Binder Design Against Translocon-Associated Protein Subunit Beta

The target is translocon-associated protein subunit beta from Digenea, in this sequence: MVLQVFFSCAFLFVTVSGQASDVARLAVSKQVLNEYIFQGKELTILYTIYNLHSSRPARDVELFDSYSDTEFIQIHGSKSARWPHISAGTNVTHAVVLLPQAAGTYNFTSATITYNLGDPSKTIIGEFLPSTSIVLTVFVSECMLIRLRLGLFWPFL

The starting binder is a 65-residue minibinder: MLDYEIVKVDGKLFAIFELVDNNGNIHQLQQQMKSDDPERVKREVEEMRKKVEEYKKKLEEEQSQ

Structure prediction before any mutation:
């Protein structure tokens, strides 16, 4: 009864209640630096990779992103980046500059990271899942954004 | 069995699930949490679990012929 419901929730929350695990090694943050994004205007994405391990470096780290080449043309940087070594408790950054081709909303897709903790025969594959709550909105123009934010433009619509 | 943990780094919360595929490779599935509120994080993890189970199913189908 209550105990069975608690057991199901307890399995979910036992790891939440602060029990440390050695299985989590790298965390990746994918951040859009632009406050607003417009078609035909540069978009900057910053990736930050945190080595969460207390004592082990991450080795042979490779990052790959999966954004569409036809929807986002690469201006600077690369879909992929490599670090031979990320020291324990530190982080590294990688930036790309893209050119969105059309206005709309886009899922901010997953990225993949591969690495090892000192044994190259035991590679760990990190997948960063797409989230429906992470939506990239691309506007047609700054003029359209200004009209929507001010609301004062509506006498003409 | 699907184990997960919540980690906090640089003011950001991440939920991490770990899977082992049919080839023995470890997959760490991550999502950054949008909120610090425990109830909202709980809901985000439940949504994430559905995606993790979907990922696992696809992985098994691709590796099982």
């Amino acid at each position: 009864m209550v105990l069975q419901v608690f057991f199901s929730c307890a399995f979910l929350f036992v790891t939440v209640s602060g029990q440390a695990s050695d299985v989590a090694r790298l965390a990746v943050s994918k951040q859009v630096l632009n406050e607003y994004i417009f078609q035909g205007k540069e978009l900057t994405i910053l990736y930050t990779i945190y080595n969460l391990h207390s004592s082990r470096p991450a080795r042979d780290v490779e990052l790959f992103d999966s954004y569409s080449d036809t929807e986002f043309i690469q201006i600077h940087g690369s879909k992929s980046a490599r670090w031979p070594h990320i020291s324990a408790g530190t982080n590294v950054t990688h930036a790309v500059v893209l050119l969105p081709q059309a206005a709309g909303t886009y899922n901010f897709t997953s990225a993949t990271i591969t690495y090892n903790l000192g044994d190259p025969s035991k590679t760990i594959i990190g997948e960063f899942l797409p989230s429906t709550s992470i939506v990239l909105t691309v506007f047609v123009s700054e003029c359209m954004l200004i009209r929507l934010r001010l609301g004062l433009f509506w006498p003409f619509l | 069995m699907l184990d997960y943990e919540i980690v906090k780094v640089d003011g950001k919360l991440f939920a991490i699930f770990e899977l082992v595929d049919n080839n023995g490779n470890i997959h760490q599935l991550q999502q950054q949490m949008k909120s610090d509120d425990p109830e909202r994080v709980k809901r985000e993890v439940e949504e994430m679990r559905k995606k993790v189970e979907e990922y696992k199913k696809k992985l098994e189908e691709e590796q099982s012929q």

No one has measured any of these affinities; the structures and the binding outcomes below are all computed predictions.

The first variant carried two mutations, Y4K and Y55F, made in the starting binder, which served as the first parent sequence. The Y4K, Y55F variant is thought to leave this binder about as able to bind the target, so the parent sequence stayed as it was. Binder residue 4 lies in a loop with no steady contact to the target, as either tyrosine or lysine. Residue 55, on the binder's helix, rested against target E127 before and after. Phenylalanine keeps tyrosine's ring and loses only its hydroxyl, which probably explains why that contact survived.

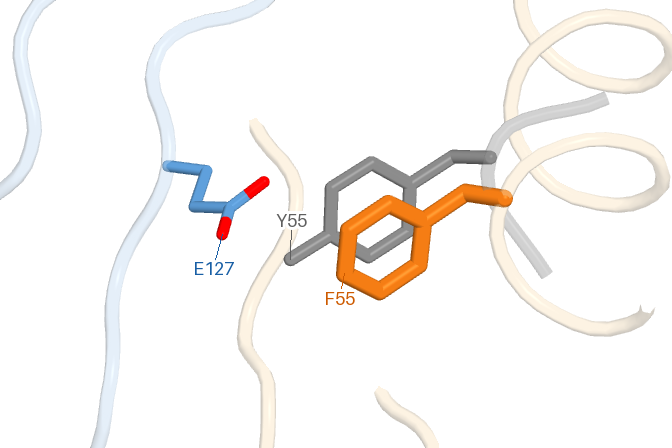
Close-up of Y55F, with the old side chain in gray, the new one in orange and target residue E127 in blue. In every panel, a dashed line is a polar contact in that particular model; the text goes by what most predictions agree on, which may be fewer bonds.

The H27I variant was built from the same parent sequence. Toward the target, it is predicted to be neither clearly stronger nor clearly weaker, and the mutation was not kept. Binder residue 27 sits on the third strand, where both histidine and isoleucine lay against target I125. Binder Y55 also gained a hydrogen bond to target E127. Isoleucine is the more hydrophobic partner for I125, but the contact already existed, which may be why little changed.

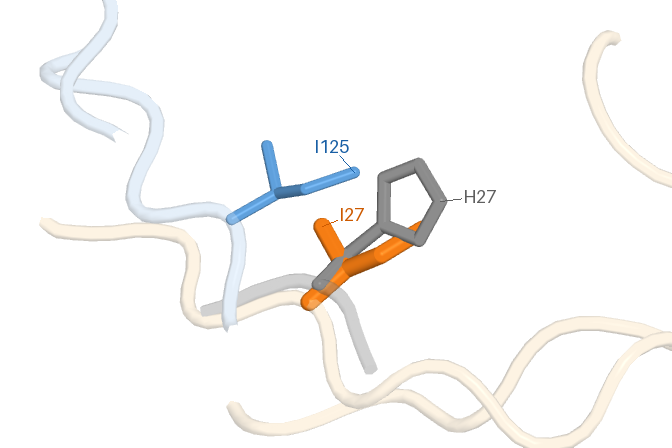
Close-up of H27I beside target residue I125.

The next variant carried Q28F, also on the binder's third strand. Owing to Q28F, the complex is predicted to strengthen, and F28 was carried into the parent sequence. The glutamine side chain had hydrogen-bonded to target Y115 and touched I124. Phenylalanine gave up that hydrogen bond, kept the contact with I124, and added V23 and R25. The strand's backbone hydrogen bonds to target I125 and E127 were unchanged. This was a single mutation, so the predicted gain belongs to it. The likely reason is that a large hydrophobic ring covers more of this mostly apolar patch than glutamine does.

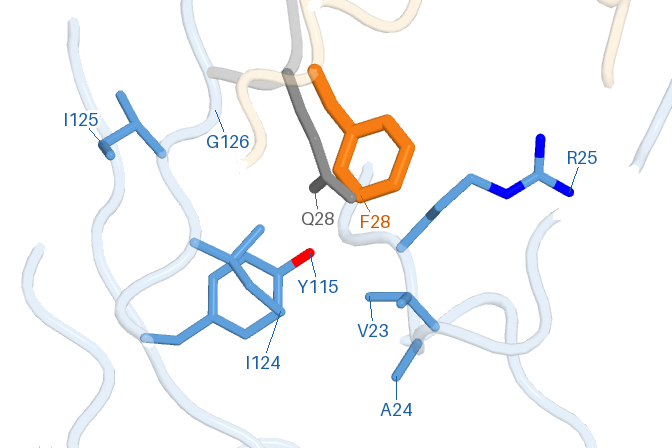
Close-up of Q28F with target residues V23, A24, R25, Y115, I124, I125 and G126.

Two mutations came next, K34Q in a loop and K51R on the helix. The K34Q, K51R variant is thought to leave this binder better able to bind the target, and both changes entered the parent sequence. In the binder, K34 had touched target T132, while Q34 reached S131 and I134. K51 had hydrogen-bonded to the backbone of target P130; R51 kept that bond and added contact with T132. Elsewhere, binder I26 gained V23 and M48 lost L129. Arginine's longer side chain may account for the added T132 contact, but the gain can't be divided between the two mutations.

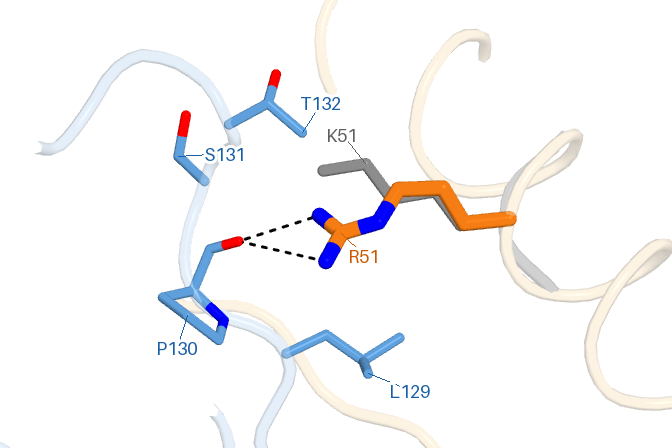
Close-up of K51R, the old binder laid onto the new pose, with target residues L129, P130, S131 and T132.

The Q30V, R51T variant was built from this new parent sequence. Toward the target, it is predicted to be about equal in strength, so neither mutation was kept. The Q30 side chain, on the third strand, had hydrogen-bonded to the backbone of target L26 and V28 and touched A27 and F128. Valine kept only A27, though the strand's backbone bonds to E127 and L129 held. T51 lost the bond to P130 and made only slight contact with L129. The whole pose shifted, giving F14 a contact with Y50 and Q32 a hydrogen bond to S29. Those gains may have offset the losses.

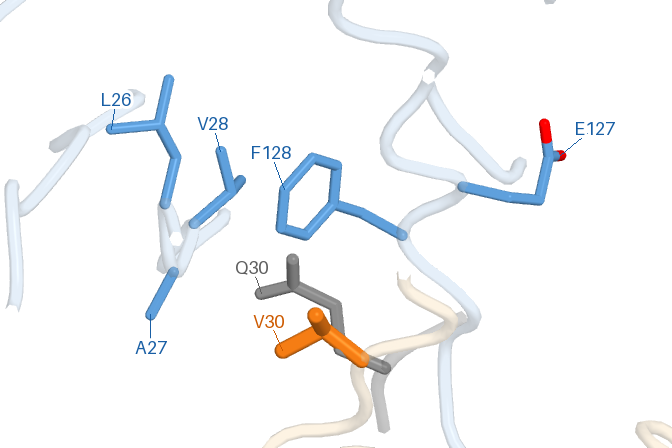
Close-up of Q30V with target residues L26, A27, V28, E127 and F128.

The next variant carried E18L, on the binder's second strand. Owing to E18L, the complex is predicted to weaken, and the parent sequence stood. In the parent sequence, E18 made only slight contact with target Q19 and A20, and L18 made only slight contact with A20. The pose also shifted. So small a change in contacts doesn't explain the predicted loss, and the cause is best left open.

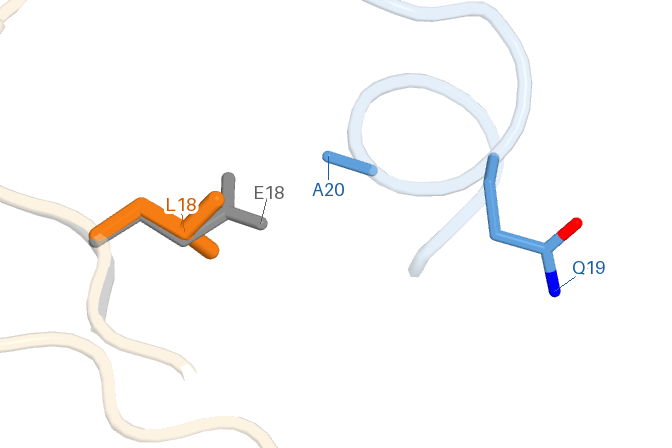
Close-up of E18L with target residues Q19 and A20.

Two mutations followed, E5L on the first strand and I26V on the third. The E5L, I26V variant is thought to leave this binder less able to bind the target, and neither mutation was kept. Binder E5 had formed a salt bridge with target R25; L5 could only lie against it. V26 lost V23 but kept I124 and the backbone bond to I125. Binder V7 lost L52, while E18 gained a salt bridge to R25, I16 gained a contact with R25, and Q32 gained a hydrogen bond to S29. Losing a negative charge opposite arginine is a plausible reason, but valine's smaller size may have contributed too.

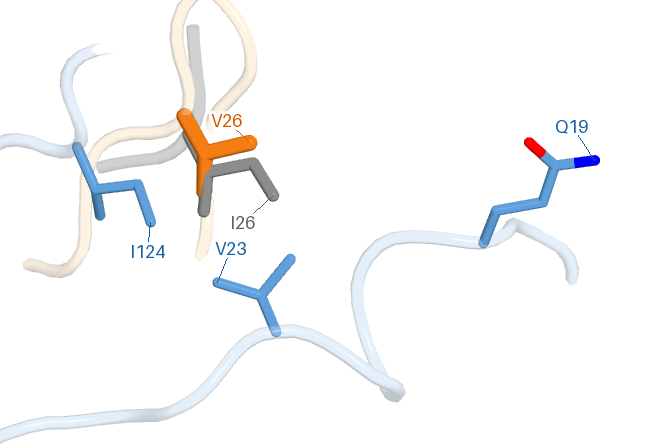
Close-up of I26V with target residues Q19, V23 and I124.

The D3T, E5L variant was built from the same parent sequence. Toward the target, it is predicted to be far weaker, and it was set aside. Binder residue 3 lies in a loop: D3 had no steady contact, whereas T3 touched target S17 and G18. L5 again replaced the salt bridge to R25 with simple contact. The pose shifted, and E18 formed its own salt bridge to R25, F28 met Y115, and Q34 hydrogen-bonded to S133, while R51 lost T132. The lost E5 charge may again be to blame, but D3T changed alongside it.

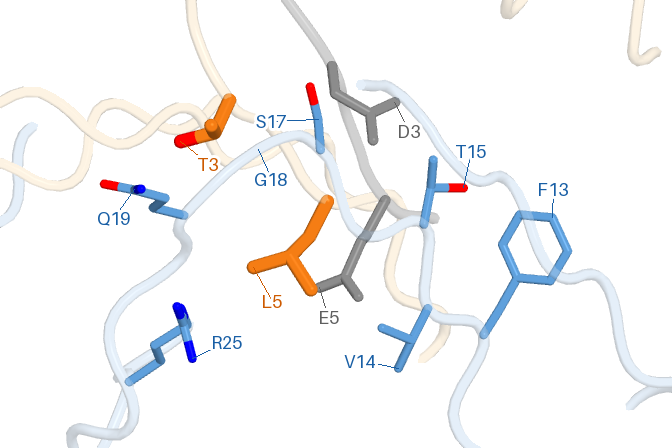
Close-up of E5L and D3T with target residues F13, V14, T15, S17, G18, Q19 and R25.

The next pair was V7W on the first strand and Q30H on the third. Owing to V7W and Q30H, the complex is predicted to strengthen, and both mutations joined the parent sequence. V7 had touched only target L52; W7 covered R25 as well. The H30 side chain touched A27, V28 and F128 and hydrogen-bonded to the backbone of V28 and E127, while the strand's backbone bonds to E127 and L129 remained. The pose shifted, bringing F14 against Y50, E18 into a salt bridge with R25, and Q32 into a hydrogen bond with S29. Tryptophan's larger surface may have helped, but the two mutations can't be credited separately.

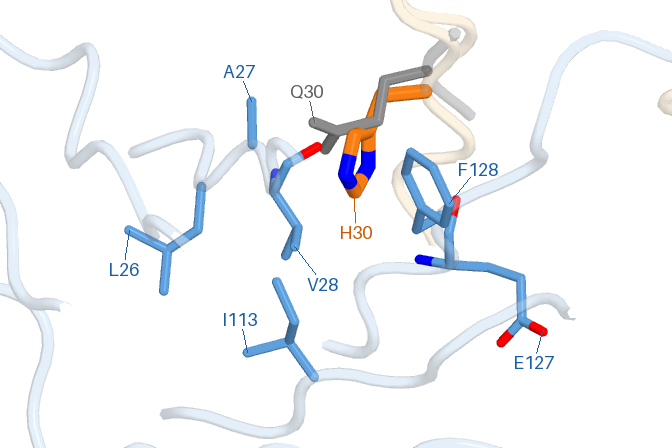
Close-up of Q30H with target residues L26, A27, V28, I113, E127 and F128.

Q32Y on the third strand and M48N on the helix came next. The Q32Y, M48N variant is thought to leave this binder far less able to bind the target, so the parent sequence was unchanged. Binder Q32 had hydrogen-bonded to target S29; Y32 gave that up and lay against F128. Residue 48 made only slight contact with the target in either form. Nearby, binder Q31 lost L129, P130 and S131, outweighing small gains by D3, I6 and H30. The bulkier tyrosine may have disturbed this end of the strand, though M48N was changed at the same time.

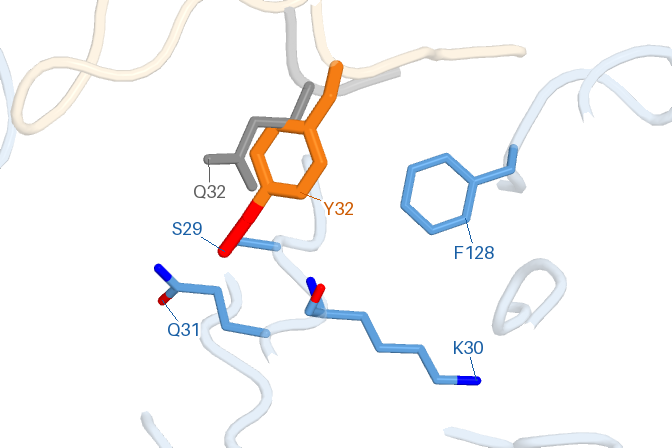
Close-up of Q32Y with target residues S29, K30, Q31 and F128.

The V9E, H30V variant was built from the parent sequence that carries W7 and H30. Toward the target, it is predicted to be far weaker, and neither mutation was kept. Binder residue 9, on the first strand, stayed against target Y50 and L52 as glutamate. V30 kept A27, F128 and the backbone bonds, but lost V28 and the side-chain hydrogen bonds that histidine had made. Binder F14 also lost V28 and S29, and I26 lost V23. A charged glutamate suits a leucine poorly, which may be part of the reason; the share owed to H30V is unknown.

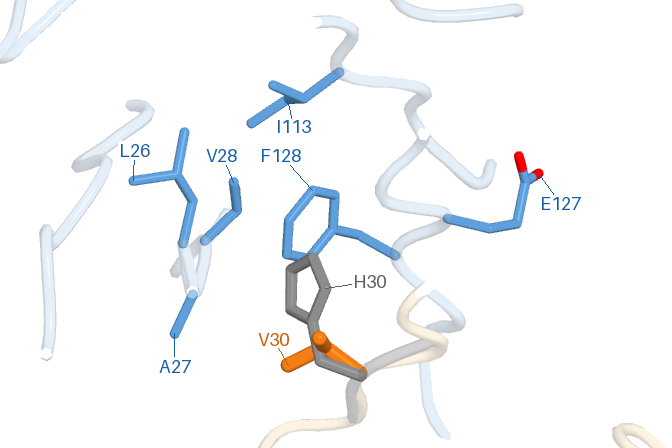
Close-up of H30V with target residues L26, A27, V28, I113, E127 and F128.

The next variant carried E5L alone. Owing to E5L, the complex is predicted to weaken greatly, and E5 was retained. The salt bridge between binder E5 and target R25 disappeared, and L5 made only slight contact with that arginine. Binder Q34 also lost S131. With no second mutation to share the blame, the large predicted loss belongs to E5L. The simplest inference is charge: glutamate complements a positive arginine, and leucine can't.

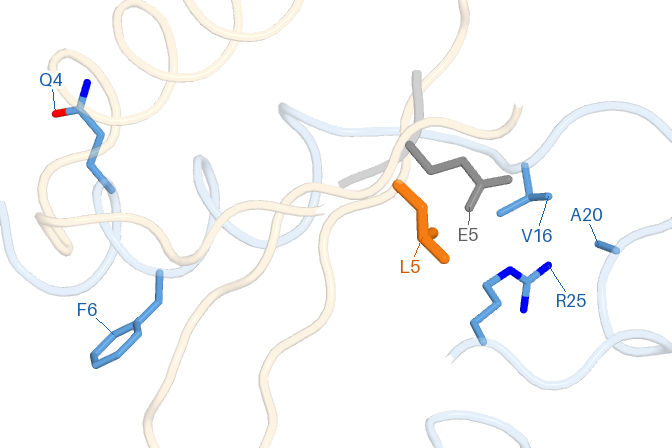
Close-up of E5L with target residues Q4, F6, V16, A20 and R25.

F14S, on the binder's second strand, was tried next, also alone. The F14S variant is thought to leave this binder far less able to bind the target, and F14 was retained. F14 had lain against target A27, V28, S29 and Y50; S14 had no steady contact at all. The loss spread to neighbors, as binder K12 lost its contact with S29 and its hydrogen bond to Y50, and Q32 lost its hydrogen bond to S29. Serine is probably too small and too polar to replace a ring that touched four target residues.

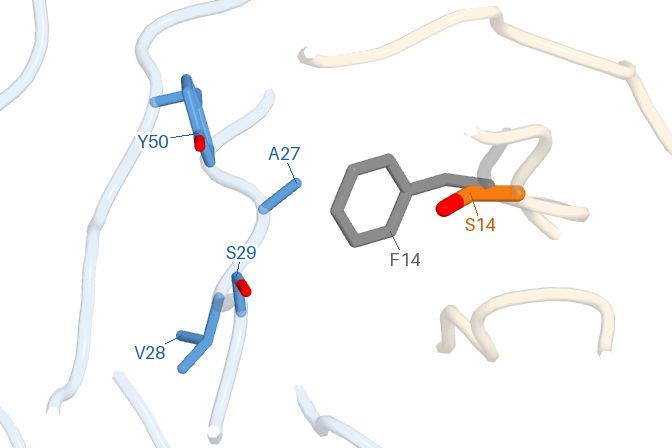
Close-up of F14S with target residues A27, V28, S29 and Y50.

The W7V, F28Q variant was built from the parent sequence and returned two positions to their starting residues. Toward the target, it is predicted to be weaker, and neither change was kept. V7 kept target L52 but lost R25. Q28 regained a hydrogen bond to Y115 and kept R25 and I124, but lost V23. Binder E18 also lost its salt bridge to R25, and I26 lost V23. Less aromatic surface against the target is a reasonable explanation, with the share of each position unknown.

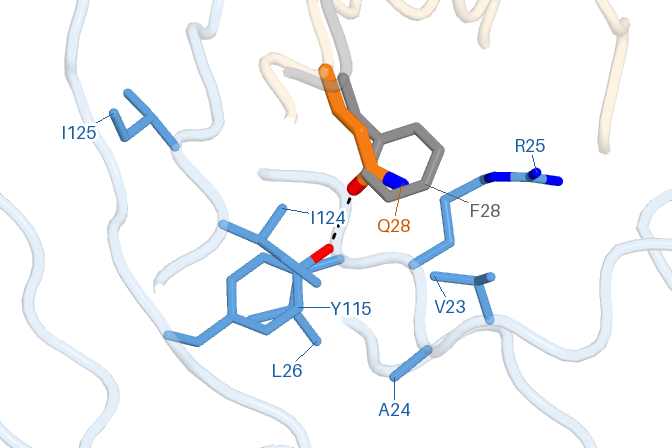
Close-up of F28Q with target residues V23, A24, R25, L26, Y115, I124 and I125.

Next came D10M, in a loop, with I26L on the third strand. Owing to D10M and I26L, the complex is predicted to weaken greatly, and the parent sequence stood. Binder D10 had hydrogen-bonded to target Y50; M10 still touched that tyrosine but lost the bond. L26 kept every contact of I26: V23, I124 and the backbone bond to I125. Binder K12 lost its own hydrogen bond to Y50, and F14 lost S29. The contacts point toward D10M, since methionine is far less polar than aspartate, but I26L can't be cleared.

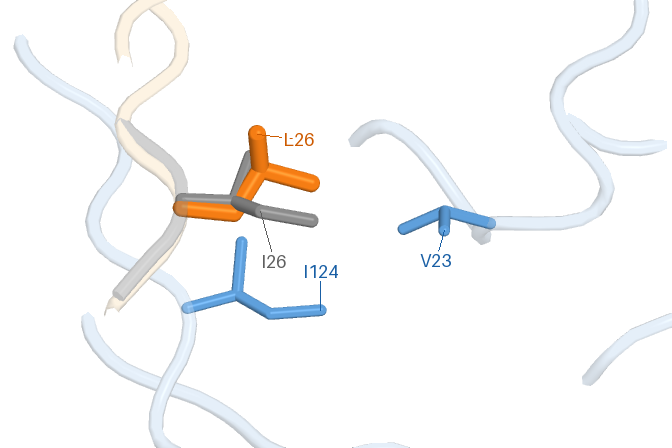
Close-up of I26L with target residues V23 and I124.

H30R was then tried alone on the third strand. The H30R variant is thought to leave this binder far less able to bind the target, and H30 was retained. H30 had touched target A27, V28 and F128 and hydrogen-bonded through its side chain to the backbone of V28 and E127. With arginine, the model could not place the binder reliably, so there are no new contacts to compare. Arginine's length and positive charge may suit this largely apolar pocket poorly.

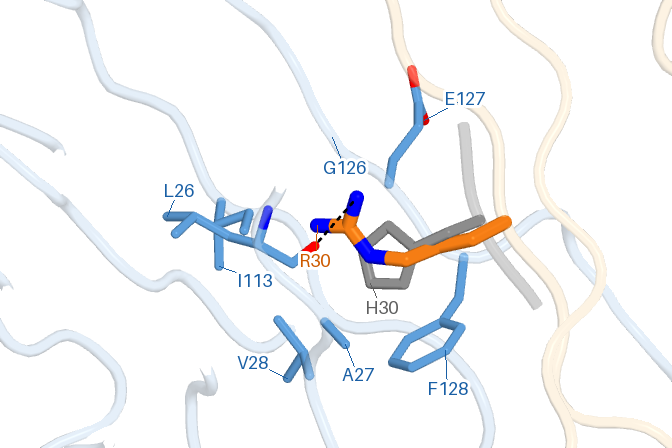
Close-up of H30R with target residues L26, A27, V28, I113, G126, E127 and F128.

The W7F, E18S variant was built from the parent sequence, with one mutation on each of the first two strands. Toward the target, it is predicted to be about equal in strength, and the parent sequence stayed. F7 kept target L52 but lost R25. E18 had hydrogen-bonded to S21 and formed a salt bridge with R25; S18 made only slight contact with R25. These losses carried no clear predicted cost. Binder E5 still offered R25 a negative charge, which may be why.

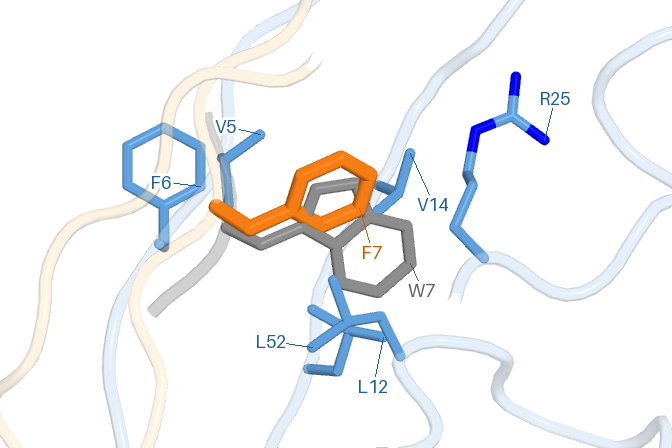
Close-up of W7F with target residues V5, F6, L12, V14, R25 and L52.

F28N and L29F, neighbors on the third strand, were tried together. Owing to F28N and L29F, the complex is predicted to weaken greatly, and neither was kept. F28 had touched target V23, R25 and I124, and L29 had touched L129. No trustworthy placement of the variant emerged, so its new contacts are unknown. Asparagine is small and polar where a large ring had been, which may matter, but the effect of L29F can't be separated.

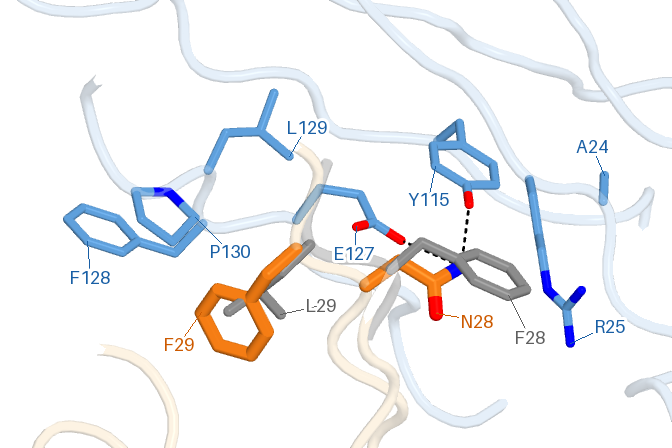
Close-up of F28N and L29F with target residues A24, R25, Y115, E127, F128, L129 and P130.

The following variant paired V9E on the first strand with F28Y on the third. The V9E, F28Y variant is thought to leave this binder far less able to bind the target, and the parent sequence was unchanged. E9 again stayed near target Y50 and L52. Y28 kept R25, I124 and the backbone bonds, but lost V23. Binder F14 lost S29, and I26 lost V23. Both mutations add polarity where the parent sequence had a hydrophobic side chain, a likely reason that doesn't separate them.

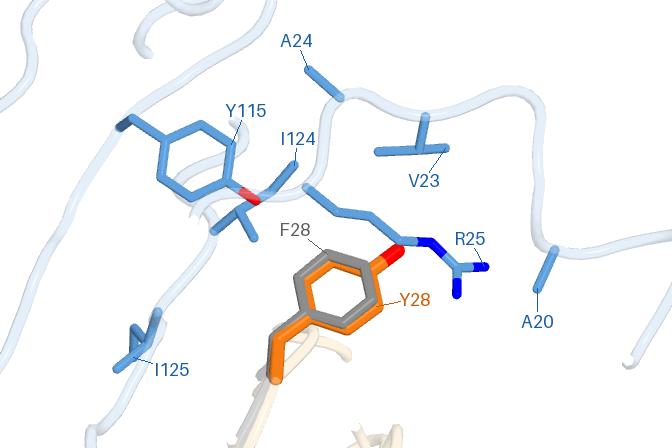
Close-up of F28Y with target residues A20, V23, A24, R25, Y115, I124 and I125.

That was the last variant. The overall best is therefore the parent sequence with V7W, Q28F, Q30H, K34Q and K51R, predicted to bind far better than the starting binder: MLDYEIWKVDGKLFAIFELVDNNGNIHFLHQQMQSDDPERVKREVEEMRKRVEEYKKKLEEEQSQ

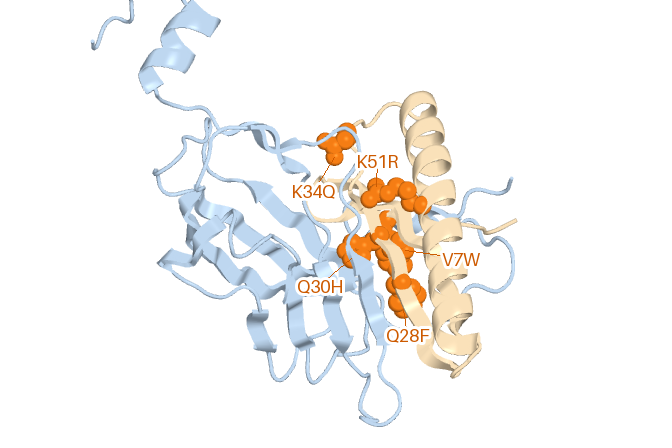
The whole final complex, with the target in pale blue, the binder in pale orange and the side chains that differ from the start as orange spheres.

What does this target want from a binder? The predictions favor a negative charge facing target R25. Binder E5 supplies it, and leucine there was predicted to be costly alone and in both pairs. They also favor a phenylalanine at position 14, against A27, V28, S29 and Y50, where serine failed on its own.

Position 28 favors a large hydrophobic ring against V23, R25 and I124. Phenylalanine gained over glutamine by itself, and the later glutamine, asparagine and tyrosine variants all lost ground, though each carried a second mutation. Position 30 favors histidine over arginine, which did badly alone. Valine is less clear: it was neutral in one pair and accompanied a large loss in another.

Some lessons are weaker. Position 9 probably needs a hydrophobic side chain near Y50 and L52, since glutamate appeared in two large predicted losses, both shared. Keeping D10 and Q32 looks prudent, but their replacements were also tested only in pairs. Tryptophan at position 7, glutamine at 34 and arginine at 51 arrived in favorable pairs, so their individual worth is unproven; phenylalanine at 7 seemed tolerable. At position 18, leucine was unfavorable alone, while serine passed in a pair.

The predictions advise against removing the charge at E5, shrinking the ring at F14 or placing arginine at position 30. Positions 27 and 55 look more forgiving, at least for the changes tried, and position 4 makes no steady contact.